Scientist: Which surface does this nanobody cover on its target, the DUF3168 domain-containing protein from Flavobacterium?

Colleague: A helical face near the start of the chain, and a neighbouring loop. The structures and every gain or loss in binding are computed, with no measurement to confirm them.

Scientist: The target sequence is MKEVSRKLFEFLTAQSAFTDVIGEIDGVRKLYPIIADSDTPLPFSTYRLREQDGETKDCSAYIITLAAYFNDYDQALDFSDAMTPLIKKKYEWFNSEPEYDEVTSFYISFINFKINN

The starting nanobody, numbered sequentially rather than by an antibody scheme, is QVQLVESGGALVQPGGSLRLSCAASGFTVSGNSARWYRQAPGKEREWVAGMGPFGTEISYEDSVKGRFTISRDDARNTVYLQMNSLKPEDTAVYYCNVYNNRFYWGQGTQVTVSS

Here is the predicted structure of the unmutated complex.
């Protein structure tokens, strides 16, 4: 799992479409596993990994949910539109779904895809 | 228990070099972001250097770029700050900070640059 998290982090942080949107606090990217610290200013991003069996006994597949959080719907759409083709080029993409969370009032860009490892 | 212990602070002459260490226990530094801060007497604590969780995405405060290097040794579970071409204005207590579900701080190590 840590090797896949490293791959994902290195892929995302190499994309200007990601880094121009998801900035840093005190020199560290606002990209977090699972949840962000409660004081993290928008926009920020989280990711979740779920392991599944791969195509061979020696491979694992990982289902990735990438989320980016915004206070503006158009920003969430723009993030989805910019990141989806980059993810499709490298990984097996499932969907990209902007959403609104009524509890937080955040607009969220969800992108779901798979990494074979 | 999660613990961070800084060491390596010393008195050095201007132009000298020093390597600070931040040894972690109770968790691994690999996979966690790390930062260095410093606080001079009578001043607010300021950020110096940051490193992303996988040893990539490294950044520095402008006044230390090219002189300071943040790094990590996963086998020793330790974060480092290599400080070269030290100046009197680098005199401060240096703190390491690691995030692992919450922010953890060390007690600090004193660096003094003077002739």

Call the best design so far the parent. Does the binder become less sticky with Arg35Leu?

Colleague: Arg35, in CDR1, hydrogen-bonds to the backbone of target Ile25 and Asp26 and lies against Asp26 and Val28. Yes, the mutant is predicted to be far less sticky. It finds no reliable pose, probably because leucine cannot supply those bonds.

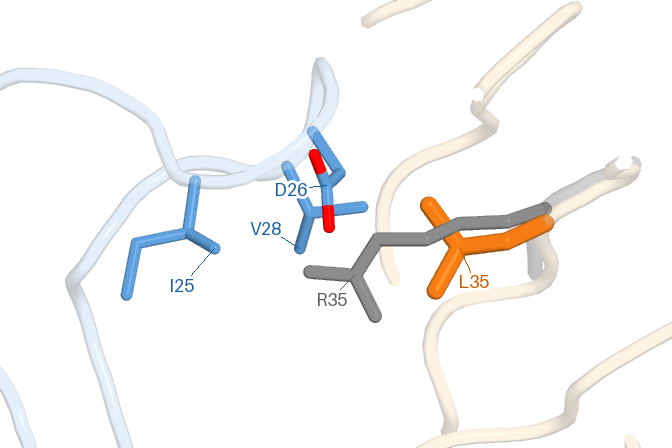
Arg35Leu beside target Ile25, Asp26 and Val28, with the old side chain gray, the new one orange and target residues blue. Dashes in these pictures mark polar contacts in a single prediction; the text goes by what most predictions agree on, which may be fewer bonds.

Scientist: Imagine changing only Met51Phe. How does affinity compare?

Colleague: Met51, in CDR2, grazes target Gly27 and Val28. Predicted affinity is lower. Phenylalanine still brushes Val28, and such faint contacts don't explain the loss.

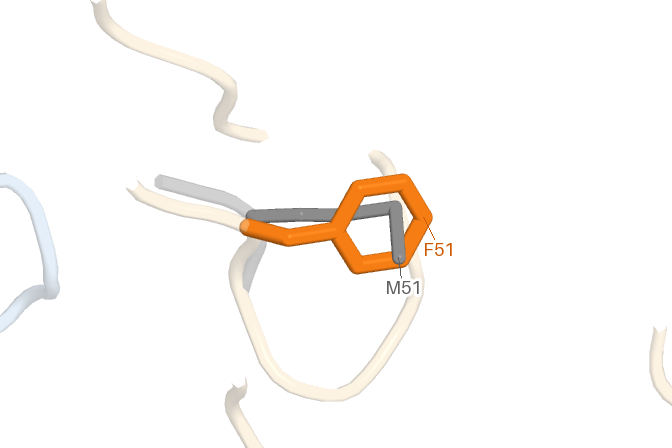
Met51Phe, with no target residue close enough to draw.

Scientist: Would Glu57Gln help or hurt?

Colleague: Glu57, in CDR2, forms a salt bridge with target Arg29 and touches Phe9 and Thr13, though it sits near the like-charged Glu24. The mutation is predicted to hurt badly, leaving the pose uncertain. Glutamine is similar in size but neutral, so the attraction to Arg29 probably outweighs any repulsion.

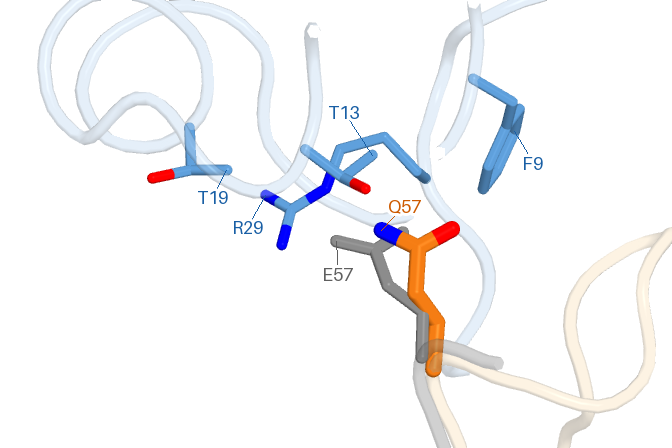
Glu57Gln with target Phe9, Thr13, Thr19 and Arg29.

Scientist: Is the binder less sticky with Thr56Val?

Colleague: Thr56, in CDR2, just reaches target Phe9 and Glu10. No, it is predicted to be stickier, and this mutant becomes the parent. Valine settles against both residues. Trading a hydroxyl for a methyl likely suits the greasy phenyl ring.

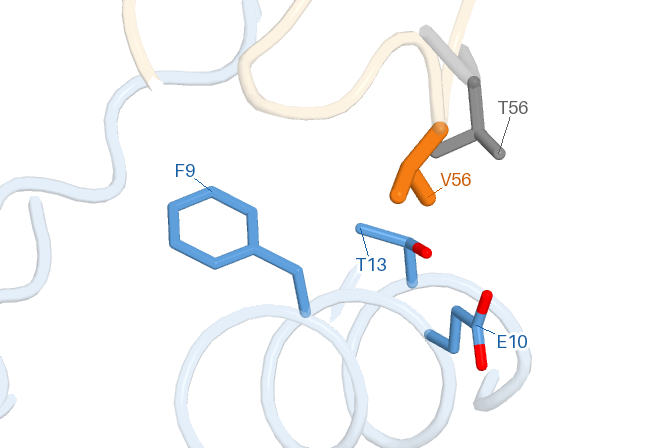
Thr56Val with target Phe9, Glu10 and Thr13.

Scientist: How does affinity compare with Gly50Tyr, Val56Leu and Ser59His together?

Colleague: All are in CDR2. Gly50 skims target Asp26, Gly27 and Val28, Val56 rests on Phe9 and Glu10, and Ser59 hydrogen-bonds to the Gly27 backbone. Predicted affinity is far lower, with no dependable pose. Each side chain grows, so crowding is plausible, but no single mutation can be blamed.

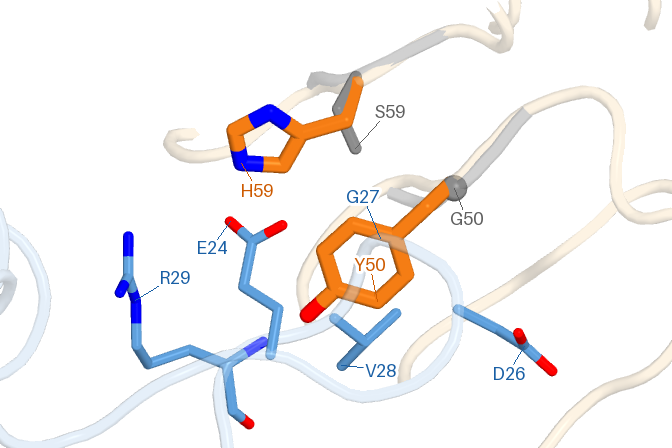
Gly50Tyr and Ser59His laid onto the parent's pose, with target Glu24, Asp26, Gly27, Val28 and Arg29.

Scientist: Do Ser30Ala, Phe54Leu and Tyr99Leu help or hurt?

Colleague: Ser30, in CDR1, grazes target Lys2, and Tyr99, in CDR3, grazes Asp37. Phe54, in CDR2, lies across Ser5, Arg6 and Phe9. The set is predicted to hurt greatly, and no convincing complex emerges. Losing the flat ring at 54 is a suspect, though it isn't isolated.

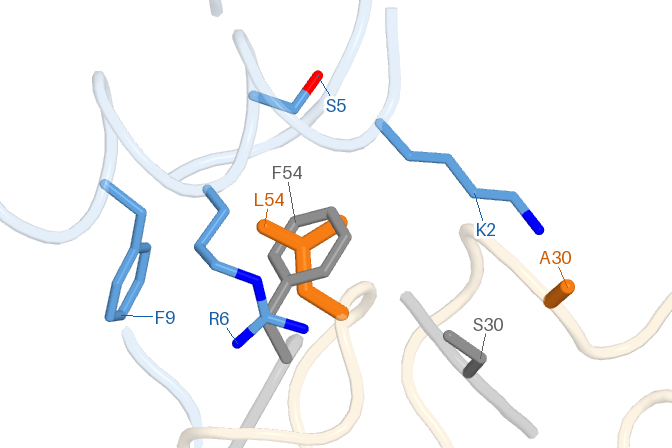
Phe54Leu and Ser30Ala with target Lys2, Ser5, Arg6 and Phe9.

Scientist: Do Ser33Ala, Phe54His and Tyr99Arg make it less sticky?

Colleague: Ser33, in CDR1, touches target Val28, while Phe54 covers the helix and Tyr99 brushes Asp37. No, it is predicted to be about equally sticky, so the parent stays. Ala33 still meets Val28, and His54 keeps the helix contacts and hydrogen-bonds to Ser5. Arg99 makes no lasting contact, but binder Asn100 now touches target Tyr32. Another flat ring may serve at 54, although gains and losses could be cancelling.

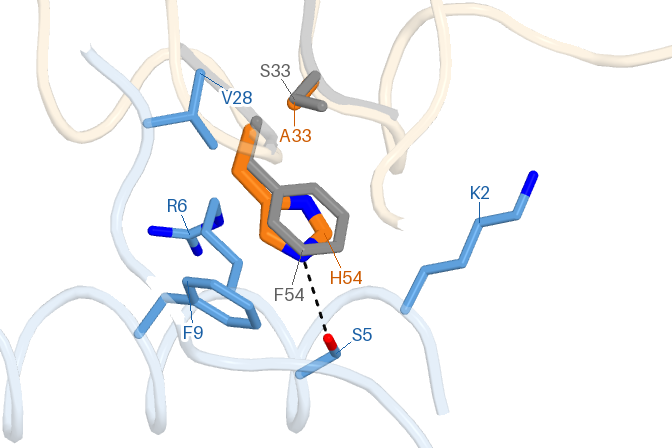
Phe54His and Ser33Ala with target Lys2, Ser5, Arg6, Phe9 and Val28.

Scientist: Imagine Gly52Tyr with Ser59Pro. What happens to affinity?

Colleague: Gly52, in CDR2, skims target Val28, and Ser59 bonds to the Gly27 backbone. Affinity is predicted to fall sharply, and the binder's placement is unclear. Tyrosine may not fit, while proline removes the hydroxyl and could distort the backbone.

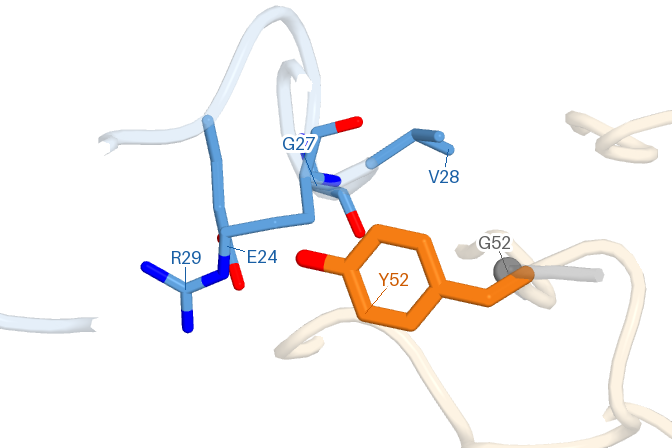
Gly52Tyr laid onto the parent's pose, with target Glu24, Gly27, Val28 and Arg29.

Scientist: Would Gly50Tyr with Gly52Trp help or hurt?

Colleague: Both glycines lightly touch target Val28, and Gly50 also borders Asp26 and Gly27. The pair is predicted to hurt severely, with no settled pose. Those light contacts may mark a close approach that leaves little room for rings.

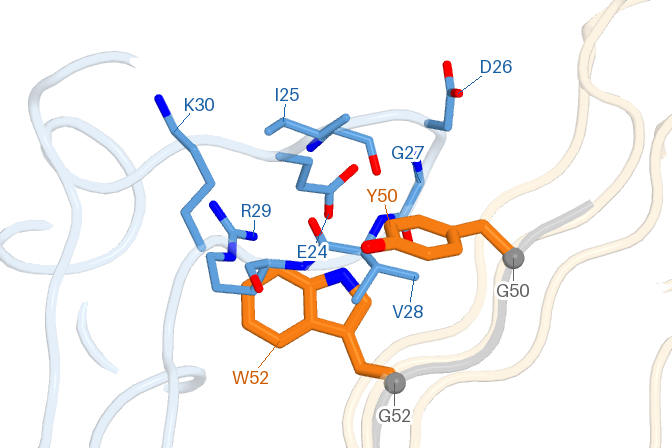
Gly52Trp and Gly50Tyr laid onto the parent's pose, with the target stretch from Glu24 to Lys30.

Scientist: Is it less sticky with Ser30Glu, Ser33Ala and Gly52Ser?

Colleague: Ser30 grazes target Lys2, Ser33 touches Val28, and Gly52 skims it. No, it is predicted to be stickier, and all three carry forward. Glu30 forms a salt bridge with Lys2, while Ala33 and Ser52 meet Val28 much as before. Binder Tyr99 also moves against target Asp37 and hydrogen-bonds to its backbone. The charge pair is an appealing explanation, but the credit belongs to the set.

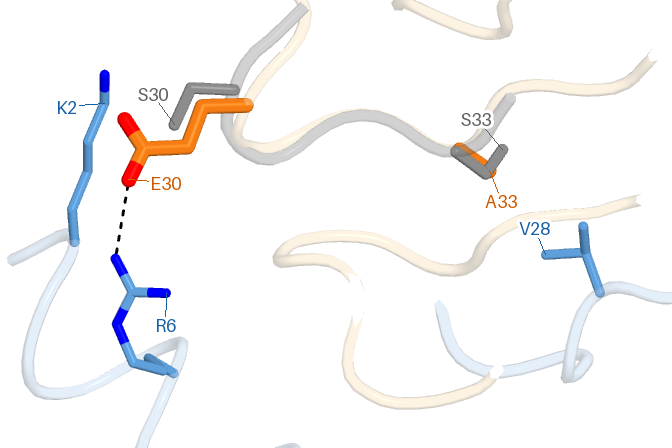
Ser33Ala and Ser30Glu with target Lys2, Arg6 and Val28.

Scientist: How does affinity compare with Ala33Phe and Arg35Ser?

Colleague: Both residues contact target Val28, and Arg35 bonds to the Ile25 and Asp26 backbone. Predicted affinity is much lower, and the pose is unreliable. Serine is probably too short to replace arginine, and phenylalanine may crowd Val28.

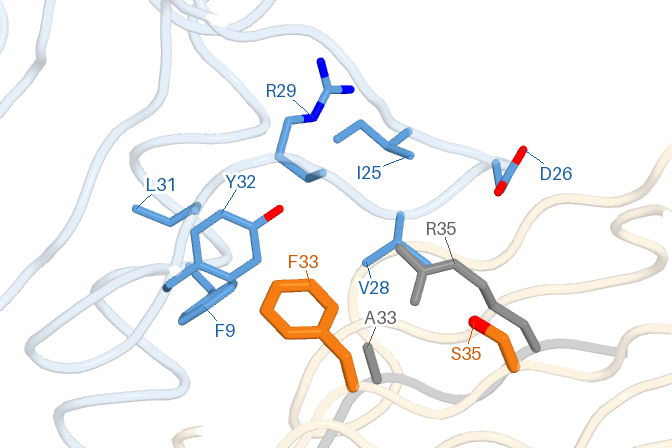
Ala33Phe and Arg35Ser with target Phe9, Ile25, Asp26, Val28, Arg29 and Tyr32.

Scientist: Do Arg35Val, Met51Phe and Glu57Tyr help or hurt?

Colleague: Arg35 holds the target loop's backbone, Met51 brushes Val28, and Glu57 touches Thr13 and pairs with Arg29. They are predicted to hurt heavily, giving no trustworthy arrangement. Each position has already suffered from a single mutation, and losing both charged anchors likely matters.

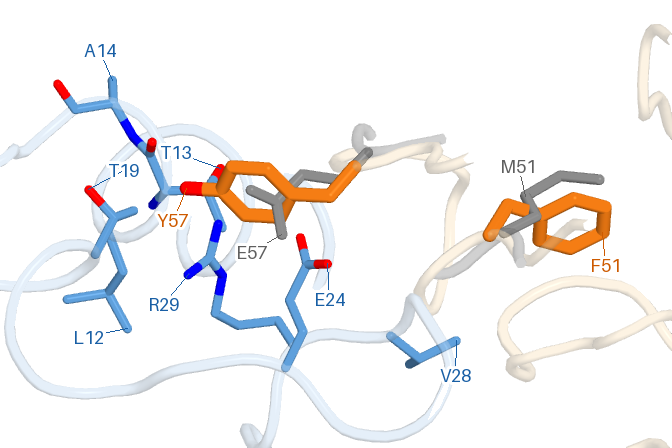
Glu57Tyr and Met51Phe laid onto the parent's pose, with target Thr13, Glu24, Val28 and Arg29.

Scientist: Does Ala34Met make it less sticky?

Colleague: Ala34, in CDR1, has only a glancing contact with target Val28. No, predicted stickiness is about the same, and the parent stays. Methionine makes no steady contact, and binder Phe103 leaves target Asp37. Position 34 probably points away from the interface.

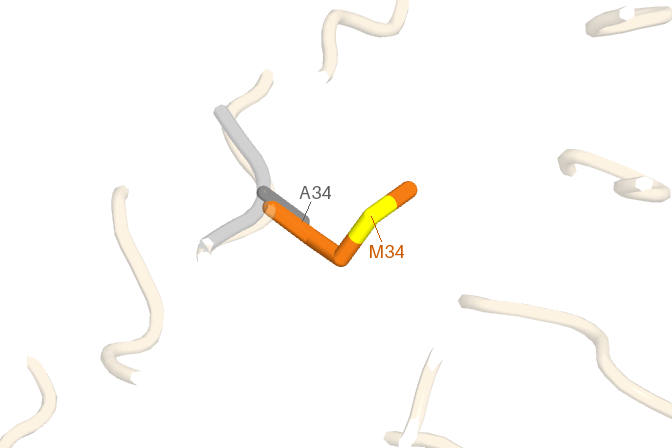
Ala34Met, with no target residue near enough to draw.

Scientist: Imagine Gly31Thr with Phe103His. How does affinity compare?

Colleague: Gly31, in CDR1, has no consistent contact, and Phe103, in CDR3, rests on target Asp37. Predicted affinity is higher, making this the new parent. Thr31 reaches target Lys2, while His103 has no stable partner. Binder Tyr99 loses its bond to the Asp37 backbone, and Glu57 fits less snugly against Arg29 but keeps the salt bridge. Covering more of Lys2 may help, though neither mutation is tested alone.

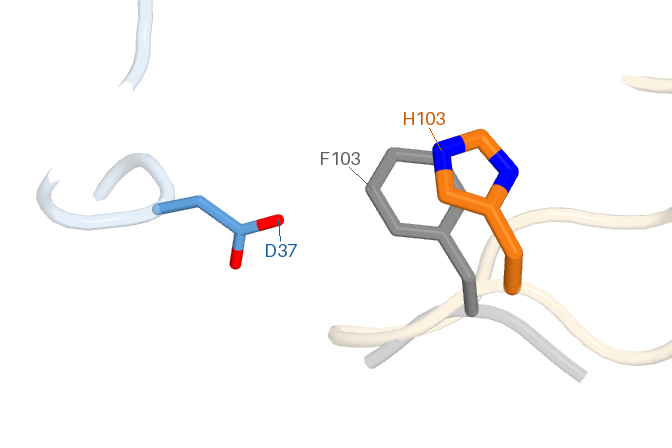
Phe103His with target Asp37.

Scientist: Would Arg35His help or hurt?

Colleague: Arg35 still bonds to the backbone of target Ile25 and Asp26. The mutation is predicted to hurt greatly. Histidine keeps the Asp26 bond and touches Asp26 and Val28, but misses Ile25. Binder Glu57 closes on Arg29, while Glu30 loses its salt bridge to Lys2. Arginine's reach and positive charge both seem to suit this acidic loop.

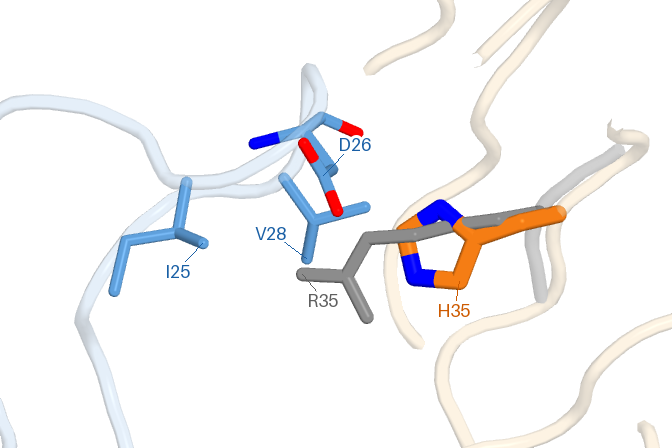
Arg35His with target Ile25, Asp26 and Val28.

Scientist: Is the binder less sticky with Pro53Val?

Colleague: Pro53, in CDR2, sits against target Phe9. Yes, it is predicted to be less sticky. Valine also touches Phe9, and binder Glu57 lies closer against Arg29, so the contacts don't explain the drop. Proline may help hold CDR2 in shape.

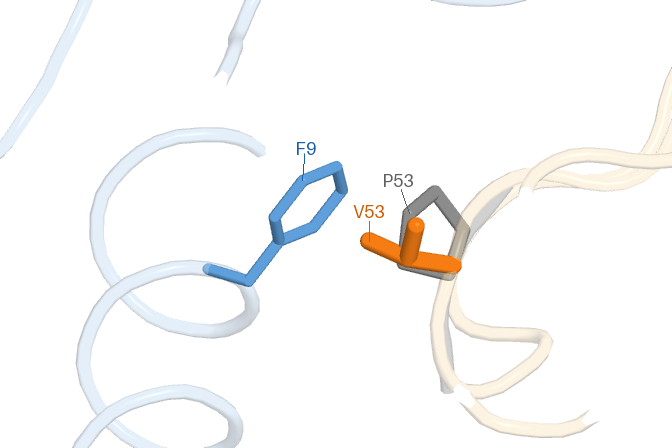
Pro53Val with target Phe9.

Scientist: What happens to affinity with Gly50His, Met51Val and Phe54Asp?

Colleague: Gly50 and Met51 skim the target loop. Phe54 covers Ser5, Arg6 and Phe9, and its backbone now hydrogen-bonds to Arg6. Predicted affinity is far lower, with no clear pose. Bulk at 50 and the missing ring at 54 are both plausible causes.

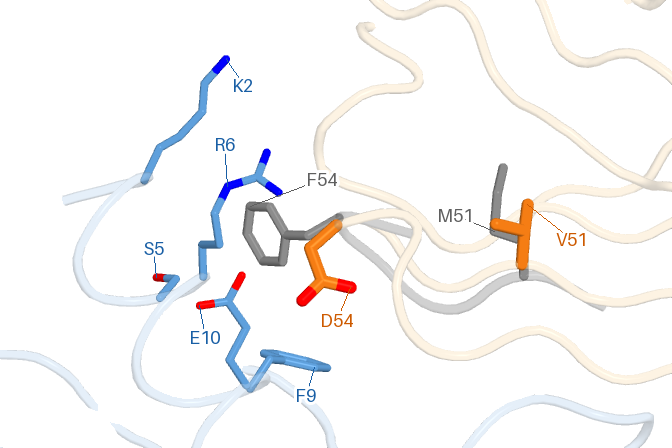
Phe54Asp and Met51Val laid onto the parent's pose, with target Lys2, Ser5, Arg6, Phe9 and Glu10.

Scientist: Would Phe54Glu alone help or hurt?

Colleague: The parent's ring spans target Ser5, Arg6 and Phe9. The mutation is predicted to hurt badly. Glutamate touches only Arg6, without a salt bridge, and the backbone bond is gone. This patch seems to need a flat surface more than an opposite charge.

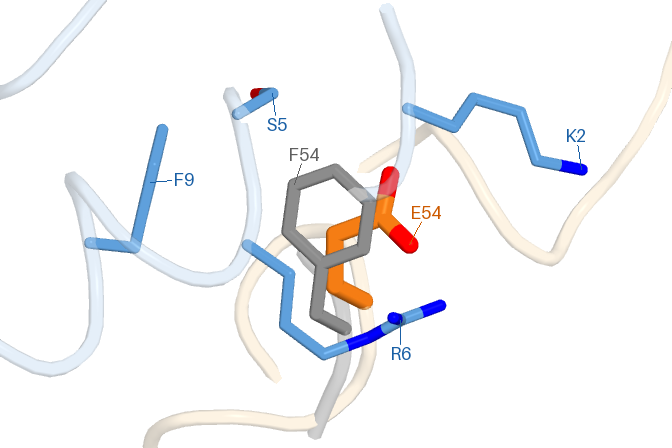
Phe54Glu with target Lys2, Ser5, Arg6 and Phe9.

Scientist: Which design comes out best overall?

Colleague: The one carrying Ser30Glu, Gly31Thr, Ser33Ala, Gly52Ser, Thr56Val and Phe103His. It is predicted to bind far better than the start, with a confidently modelled interface.

Its sequence is QVQLVESGGALVQPGGSLRLSCAASGFTVETNAARWYRQAPGKEREWVAGMSPFGVEISYEDSVKGRFTISRDDARNTVYLQMNSLKPEDTAVYYCNVYNNRHYWGQGTQVTVSS

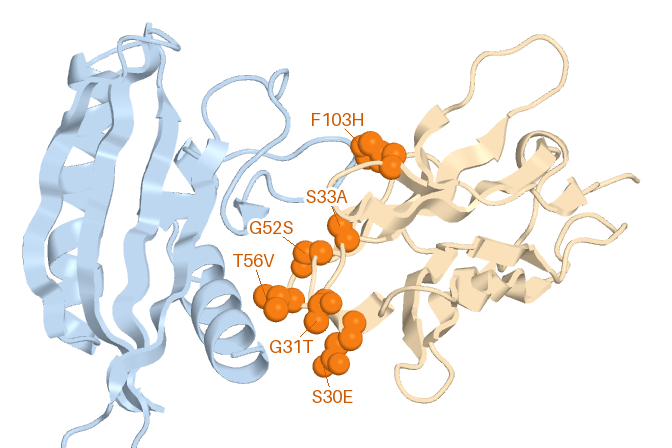
The final complex, with the target pale blue, the binder pale orange and side chains that differ from the start as orange spheres.

Scientist: So what does this target want from a binder?

Colleague: At the target loop, the predictions favor Arg35 bonding to the Ile25 and Asp26 backbone, and negatively charged Glu57 pairing with Arg29. The binder's framework residues Tyr37 and Trp47 also hydrogen-bond to Asp26, though neither is varied.

On the helix, they favor a flat ring at binder position 54, with Pro53 and Val56 around target Phe9. Glu30 and Thr31 meet target Lys2, and small Ala33 and Ser52 fit beside Val28, but these are supported only in combinations. Binder Tyr99 adds a hydrogen bond to target Asp37.

The predictions argue against replacing Arg35 or Pro53, neutralizing Glu57, or putting an acid at 54 or phenylalanine at 51. Large rings at 33, 50 and 52 also look unfavorable, although each appears only alongside other mutations.